# Fitting a nanobody to L-rhamnose mutarotase

This site on L-rhamnose mutarotase from Paenibacillus mixes aromatic and aliphatic side chains with aspartates, arginines and serines. Covering nonpolar surface is generally favorable, but any polar group stripped of water along the way needs a new partner.

Target sequence: MARASFVLRISPSNYESYVDRHKNVDPELLAAFGEAGLKSYSIYYYEGLLFAYMEADNLDDVFASLSNHPASHRWGDFMSDILHKWEDGNDSKRIEEVFQFTS

Starting nanobody: EVQVVESGGGLVQPGGSLRLSCAASGFTFDPIRDWVAWYRQAPGNQHERVAIIYSDGDTKYPDSVKGRFTISRDNAKNTGYLQMNSLKSEDTAVYYCARLRFNLQRMRLDEYWGQGTQVTVSS

The two are predicted to dock like this:
Amino acid sequence: MARASFVLRISPSNYESYVDRHKNVDPELLAAFGEAGLKSYSIYYYEGLLFAYMEADNLDDVFASLSNHPASHRWGDFMSDILHKWEDGNDSKRIEEVFQFTS
Amino acid sequence: EVQVVESGGGLVQPGGSLRLSCAASGFTFDPIRDWVAWYRQAPGNQHERVAIIYSDGDTKYPDSVKGRFTISRDNAKNTGYLQMNSLKSEDTAVYYCARLRFNLQRMRLDEYWGQGTQVTVSS
């Protein structure tokens, strides 16, 4: 099982819109996550930061699948007005895993 | 701004070797989602991917170059490499490096291409 975590930027003033948009995620996008092999995907907010956590057997396969899927493209376009890039132009930054426990 | 620059092309005899380099700037390597790929295009032909290395280090090659070409990368130098051995005349082409990254916001691969480097295999 591969795992990765990323941090993205969002203006605090856009947080409520972000939450509202996730109340009715396109069912085709959710199906695309399953088809891509994404096992878990969680997003947490804190003070203008979004912390994304992903699990899959192979994350490269997930990224390849989603990058070709129309539903994921529509979602990216839909969200483009409220997400920010980091000052270096990156969409997100990888976060180091410092501890992990699995029973 | 992201820039990708290929180097190492040139003229070589059949059976010879070349090592191509793919340096990137304005682009900090991400070990989780960054891929390096090499493509080639000869005049009158469609472009062809000849190597790819994924973020986990897995590699893929088409049968036309398998066993002769080896892709690698040096994360600290933000540089990808293509080692080409046992070169044949049909390997003559312009070789392009692509730096690929899954964009979590756009849900697409961002693609950053170099301008290409000529490889000519001729006796």

All structures here are computed, and every statement about binding comes from a prediction of the interface, not a measurement. Each step alters the parent sequence, the best design so far, which is replaced only when predicted binding improves. Target residues are labelled as such; all others belong to the nanobody.

## Step 1: Y54S and F102N

Tyr54 in CDR2 rests against target Asp60, and Phe102 in CDR3 covers target Phe63, Leu66 and Ser67. With both replaced, predicted binding is far weaker. No reliable pose emerges. Losing aromatic surface is a plausible cause, though either substitution could be responsible.

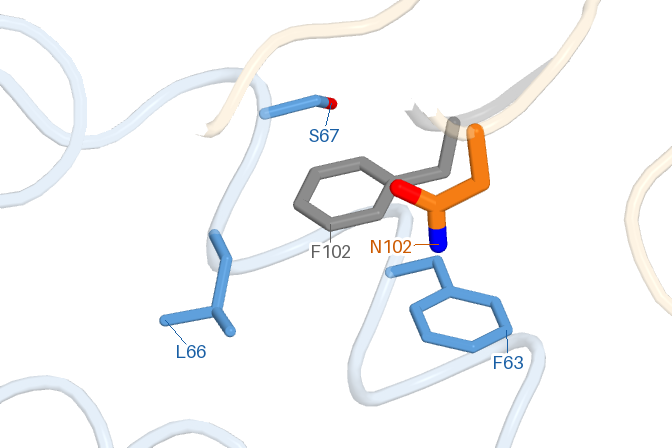
F102N overlaid on the parent pose, with the old side chain gray, the new one orange, and target Phe63, Leu66 and Ser67 blue. Only one of the repeated predictions is pictured each time, with dashes for its possible hydrogen bonds; the description keeps to bonds found in a majority of the models.

## Step 2: Y54F and Q105S

Tyr54, against target Asp60, loses its hydroxyl. Gln105 in CDR3 touches target Leu8, Leu83 and Asp91 and hydrogen-bonds to the target backbone at His84 and Asp91. Predicted binding is essentially unchanged, so the parent sequence stays. Phe54 preserves the ring contact, while Ser105 touches only target Asp91, suggesting that the glutamine's hydrogen bonds are dispensable.

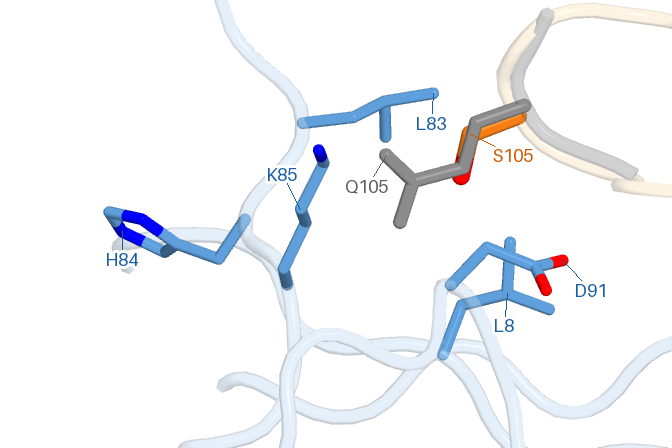
Q105S with target Leu8, Leu83, His84 and Asp91.

## Step 3: I32V and Q105S

Ile32 in CDR1 lies against target Ala4, Phe6 and Arg94; Gln105 is shortened as before. This variant is a better predicted binder and becomes the parent sequence. Val32 keeps the same partners, and Ser105 now touches target Leu83. These contacts do not explain the gain.

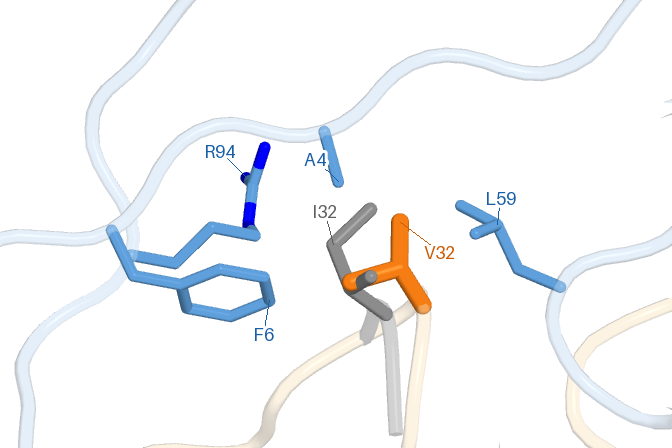
I32V with target Ala4, Phe6 and Arg94.

## Step 4: R33V and F102I

Arg33 in CDR1 lies on target Phe6 and Phe63, forms a salt bridge with target Asp91 and hydrogen-bonds to target Ser92. Phe102 also covers target Phe63. The result is a much poorer predicted binder, with no dependable pose. Valine cannot supply arginine's polar bonds, and isoleucine may fit less well than a flat ring.

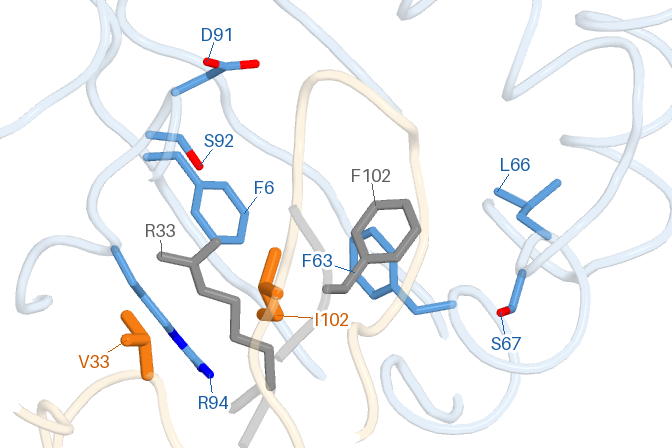
R33V and F102I with target Phe6, Phe63, Leu66 and Asp91.

## Step 5: Y54H and R108E

Tyr54 contacts target Asp60, while Arg108 in CDR3 leans on target His73 and pairs with target Asp77. Predicted binding is far weaker, and the nanobody cannot be placed with confidence. Glutamate would probably repel the aspartate, although His54 may also contribute.

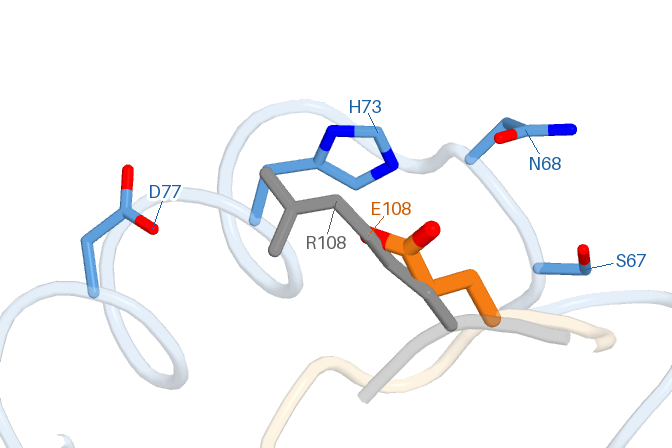
R108E with target His73 and Asp77.

## Step 6: D56L and N103K

Asp56 in CDR2 hydrogen-bonds to target Asn58 and, through its backbone, to target Asp60, despite their like charges. Asn103 in CDR3 touches target Asp91. The pair gives a far poorer predicted binder. Leu56 keeps only the backbone bond, Lys103 still meets target Asp91, and CDR1 loses some packing. Any relief of charge repulsion is apparently outweighed.

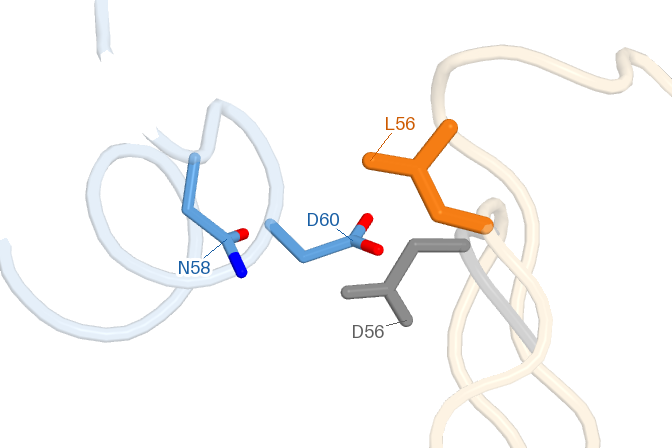
D56L with target Asn58 and Asp60.

## Step 7: R106S and M107F

In CDR3, Arg106 only grazes target Ser72 and Gly76, whereas Met107 sits against them. Predicted binding is stronger, and both substitutions are carried forward. Ser106 remains peripheral, but Phe107 reaches target Leu29, Phe33 and Trp75 while retaining target Ser72. Burying a ring in this hydrophobic cluster is a likely benefit, though the two effects are not separated.

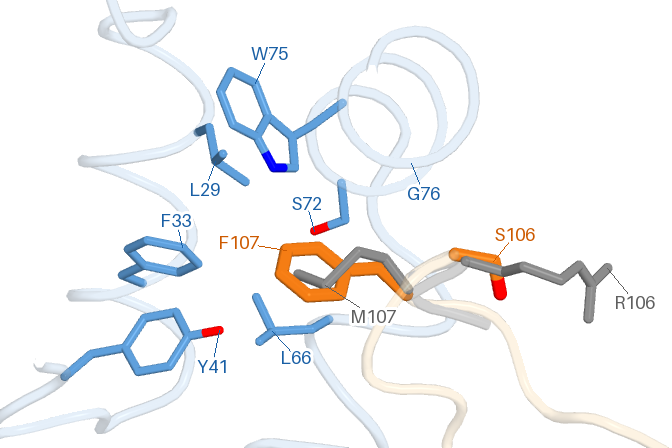
R106S and M107F with target Leu29, Phe33, Ser72 and Trp75.

## Step 8: W35R and L104H

Trp35 in CDR1 hydrogen-bonds to target Asp60 and covers target Phe63 and Ala64. Leu104 in CDR3 nestles against target Phe6 and Met54. This variant is a far poorer predicted binder and lacks a trustworthy pose. Both substitutions bring polar groups to nonpolar surfaces, probably at a desolvation cost.

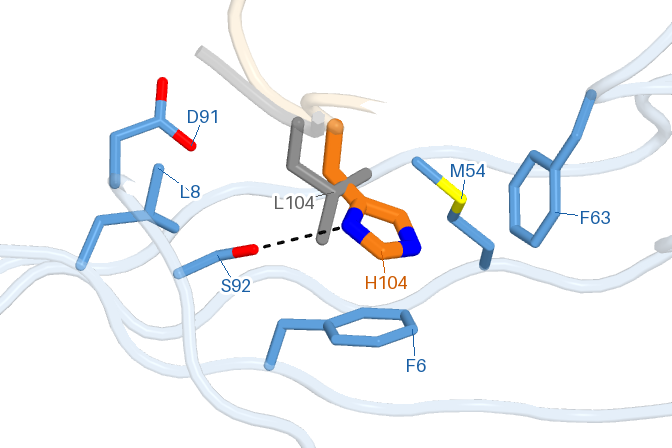
L104H with target Phe6, Met54 and Phe63.

## Step 9: V32L and N103K

Val32 touches target Ala4, Phe6 and Arg94, and Asn103 adjoins target Asp91. Predicted binding comes out weaker. Leu32 retains only target Arg94, and Lys103 sits near the positive target Lys85. Lost packing, repulsion or both could account for this.

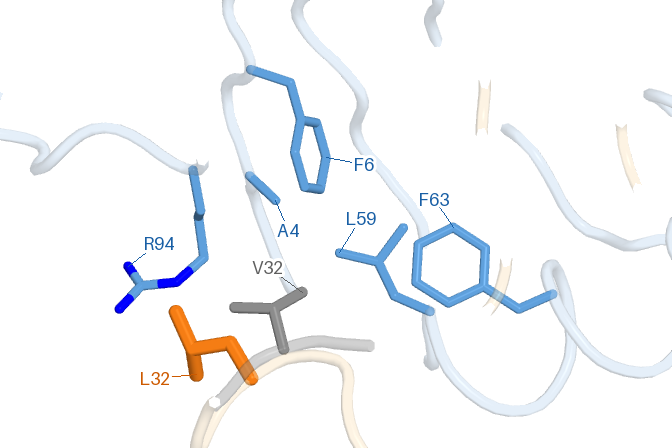
V32L with target Ala4, Phe6 and Arg94.

## Step 10: N103H and F107K

Asn103 borders target Asp91, while Phe107 sits among target Leu29, Phe33 and Trp75. Replacing them makes predicted binding much weaker and leaves the pose uncertain. A charged lysine probably suits that cluster badly; the histidine's share is unknown.

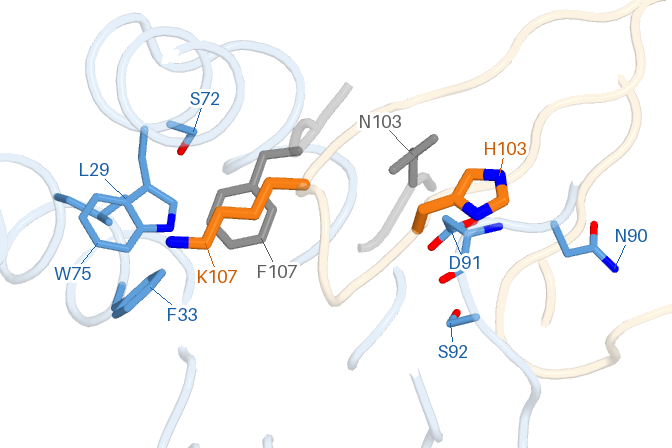
N103H and F107K overlaid on the parent pose, with target Phe33, Trp75 and Asp91.

## Step 11: R33Y and R101K

Arg33 bonds to target Asp91 and Ser92, and Arg101 in CDR3 hydrogen-bonds to target Asn90. The variant is a poorer predicted binder. Tyr33 spreads over target Ala4, Phe6, Phe63 and Arg94, and Lys101 takes up a salt bridge to target Asp91. Together they seem to compensate only partly for the arginines.

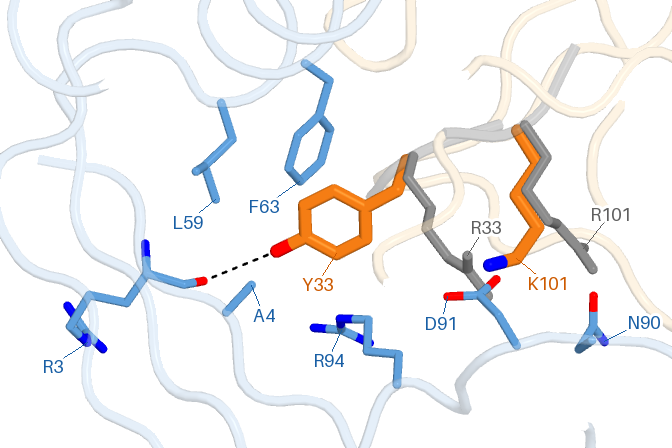
R33Y and R101K with target Ala4, Phe63, Asn90, Asp91 and Arg94.

## Step 12: Y54F and S106R

Tyr54 rests on target Asp60, and Ser106 skims target Ser72, His73 and Gly76. Predicted binding is weaker. Phe54 keeps its contact and Arg106 hardly engages the target, so no clear cause appears. Since Y54F was tolerated alongside Q105S, suspicion falls tentatively on the arginine.

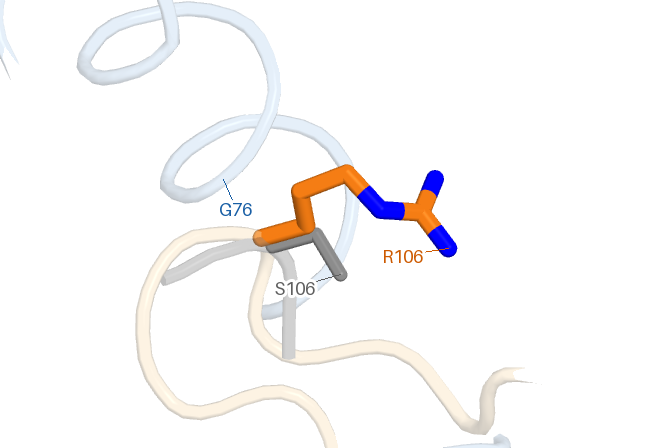
S106R with target Gly76.

## Step 13: S55V and R108N

Ser55 in CDR2 hydrogen-bonds to target Asp60 through both side chain and backbone, and Arg108 pairs with target Asp77. A much poorer predicted binder results. Val55 keeps only the backbone bond, while Asn108 hydrogen-bonds to target His73 and forms no salt bridge. Depriving both aspartates of a partner is the likely cost.

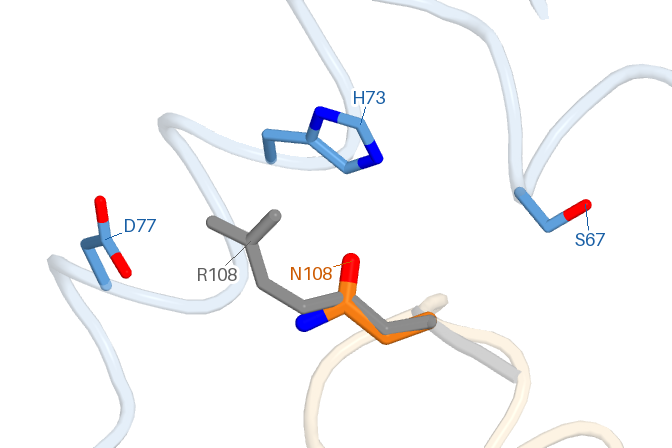
R108N with target His73 and Asp77.

## Step 14: R33N and L104V

Arg33 pairs with target Asp91, and Leu104 contacts target Phe6 and Met54. With both shortened, predicted binding is far weaker. Asn33 merely brushes the target, and Val104 touches target Phe6 and Ser92 but loses target Met54. Both positions may need a longer reach.

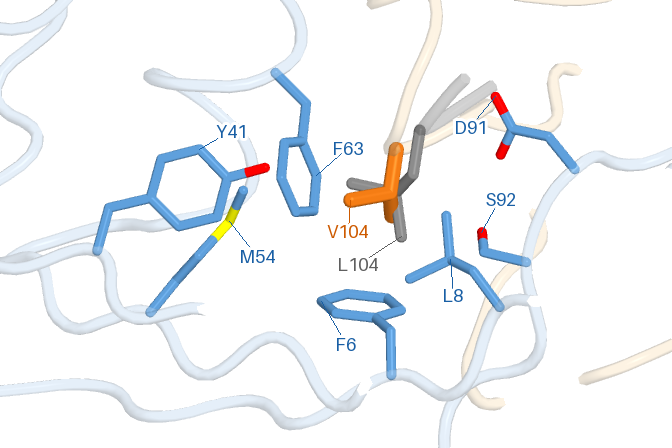
L104V with target Phe6, Met54 and Ser92.

## Step 15: F29Y and L104F

The nanobody's Phe29 in CDR1 has no consistent target contact; Leu104 lies on target Phe6 and Met54. The variant is a better predicted binder and takes over as the parent sequence. Phe104 keeps those partners and its backbone bond to target Asp91, and adds target Phe63, although some contacts elsewhere lapse. The ring plausibly fills the space better, but an indirect effect of Tyr29, still without a steady contact, remains possible.

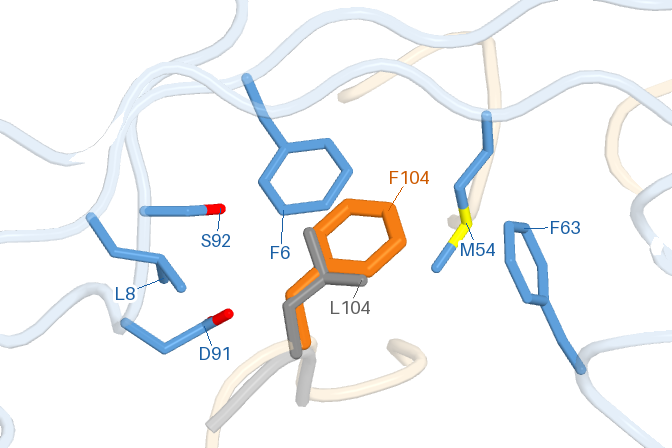
L104F with target Phe6, Met54, Phe63 and Asp91.

## Step 16: R33S and S106W

Arg33 engages target Phe63, Asp91 and Ser92, while Ser106 sits at the rim near target Gly76. Predicted binding becomes far weaker. Ser33 retains only target Phe63, and Trp106 reaches target Ser80. That added contact seems a poor exchange for the salt bridge and hydrogen bond.

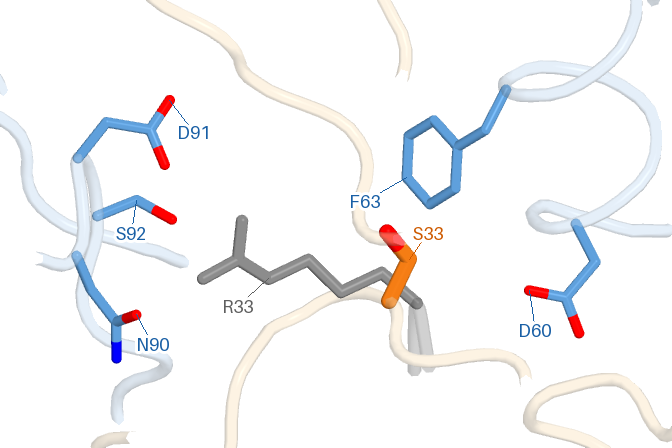
R33S with target Phe63, Asp91 and Ser92.

## Step 17: N103D and F104L

Asn103 touches target Asp91, and Phe104 contacts target Phe6, Met54 and Phe63. This is a poorer predicted binder. Asp103 gains a salt bridge to target Lys85 but lies near the negative target Asp91, and Leu104 loses target Phe63. Either drawback could outweigh the new bridge.

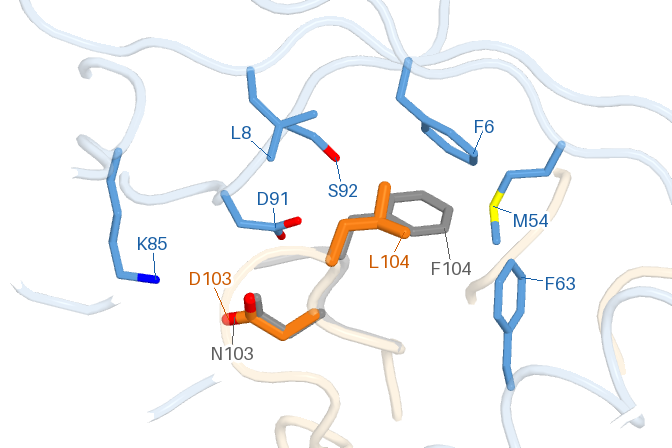
N103D and F104L with target Phe6, Phe63, Lys85 and Asp91.

## Step 18: S106F and F107T

Ser106 lightly meets target Ser72, His73 and Gly76, and Phe107 rests on target Phe33, Ser72 and Trp75. Predicted binding is much weaker. Phe106 touches target Ser80, while Thr107 hydrogen-bonds to target Ser72 and loses the aromatic partners. A ring at 106 apparently cannot replace one at 107.

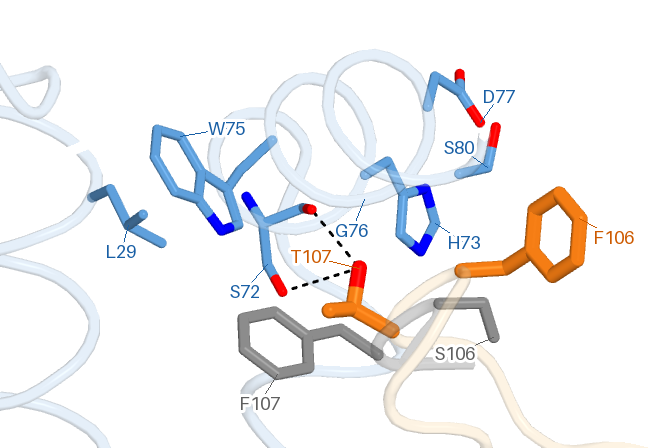
S106F and F107T with target Ser72, Trp75 and Ser80.

## Step 19: R101P and R108N

Arg101 now only brushes target Asn90, while Arg108 still pairs with target Asp77. The variant is a far poorer predicted binder. The pose shifts, Pro101 makes no lasting contact, and Asn108 trades the salt bridge for a hydrogen bond to target His73. The lost charge pair may matter, and proline may also distort CDR3.

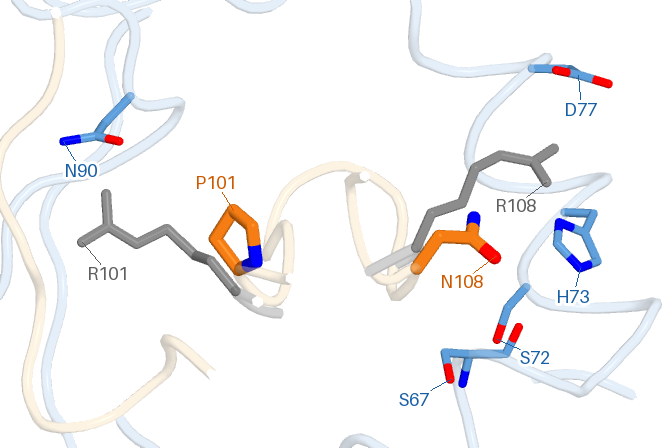
R101P and R108N with target His73, Asp77 and Asn90.

## What this target wants from a binder

The best design is the step 15 variant, a far better predicted binder than the start. It carries F29Y, I32V, L104F, Q105S, R106S and M107F.

Final sequence: EVQVVESGGGLVQPGGSLRLSCAASGFTYDPVRDWVAWYRQAPGNQHERVAIIYSDGDTKYPDSVKGRFTISRDNAKNTGYLQMNSLKSEDTAVYYCARLRFNFSSFRLDEYWGQGTQVTVSS

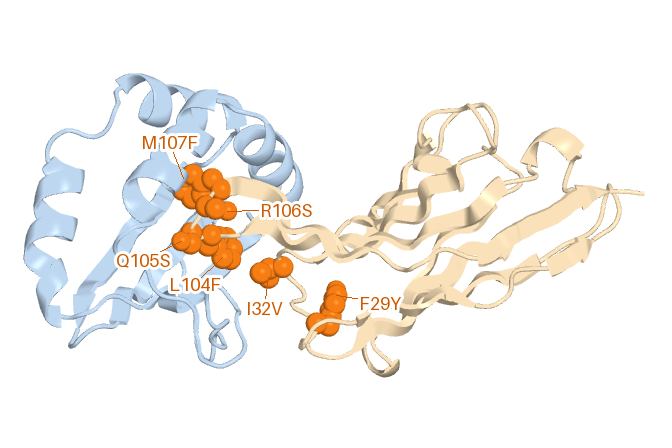
The final complex, with the target pale blue, the nanobody pale orange and side chains differing from the start as orange spheres.

Because substitutions come in pairs, individual preferences are inferences. The predictions favor phenylalanines in CDR3: Phe102 over target Phe63 and Leu66, Phe104 against target Phe6, Met54 and Phe63, and Phe107 against target Phe33 and Trp75. They also favor partners for the target's aspartates: Arg33 for target Asp91, Arg108 for target Asp77, and hydrogen bonds from Trp35 and Ser55 to target Asp60, with an aromatic ring at 54 alongside.

Elsewhere, the predictions lean toward modest side chains: valine at 32, neutral asparagine at 103, and serine at 105 and 106. They disfavor polar or small residues at the aromatic positions, either charge at 103, and any replacement tried for Arg33 or Arg108, even when the variant gains contacts elsewhere.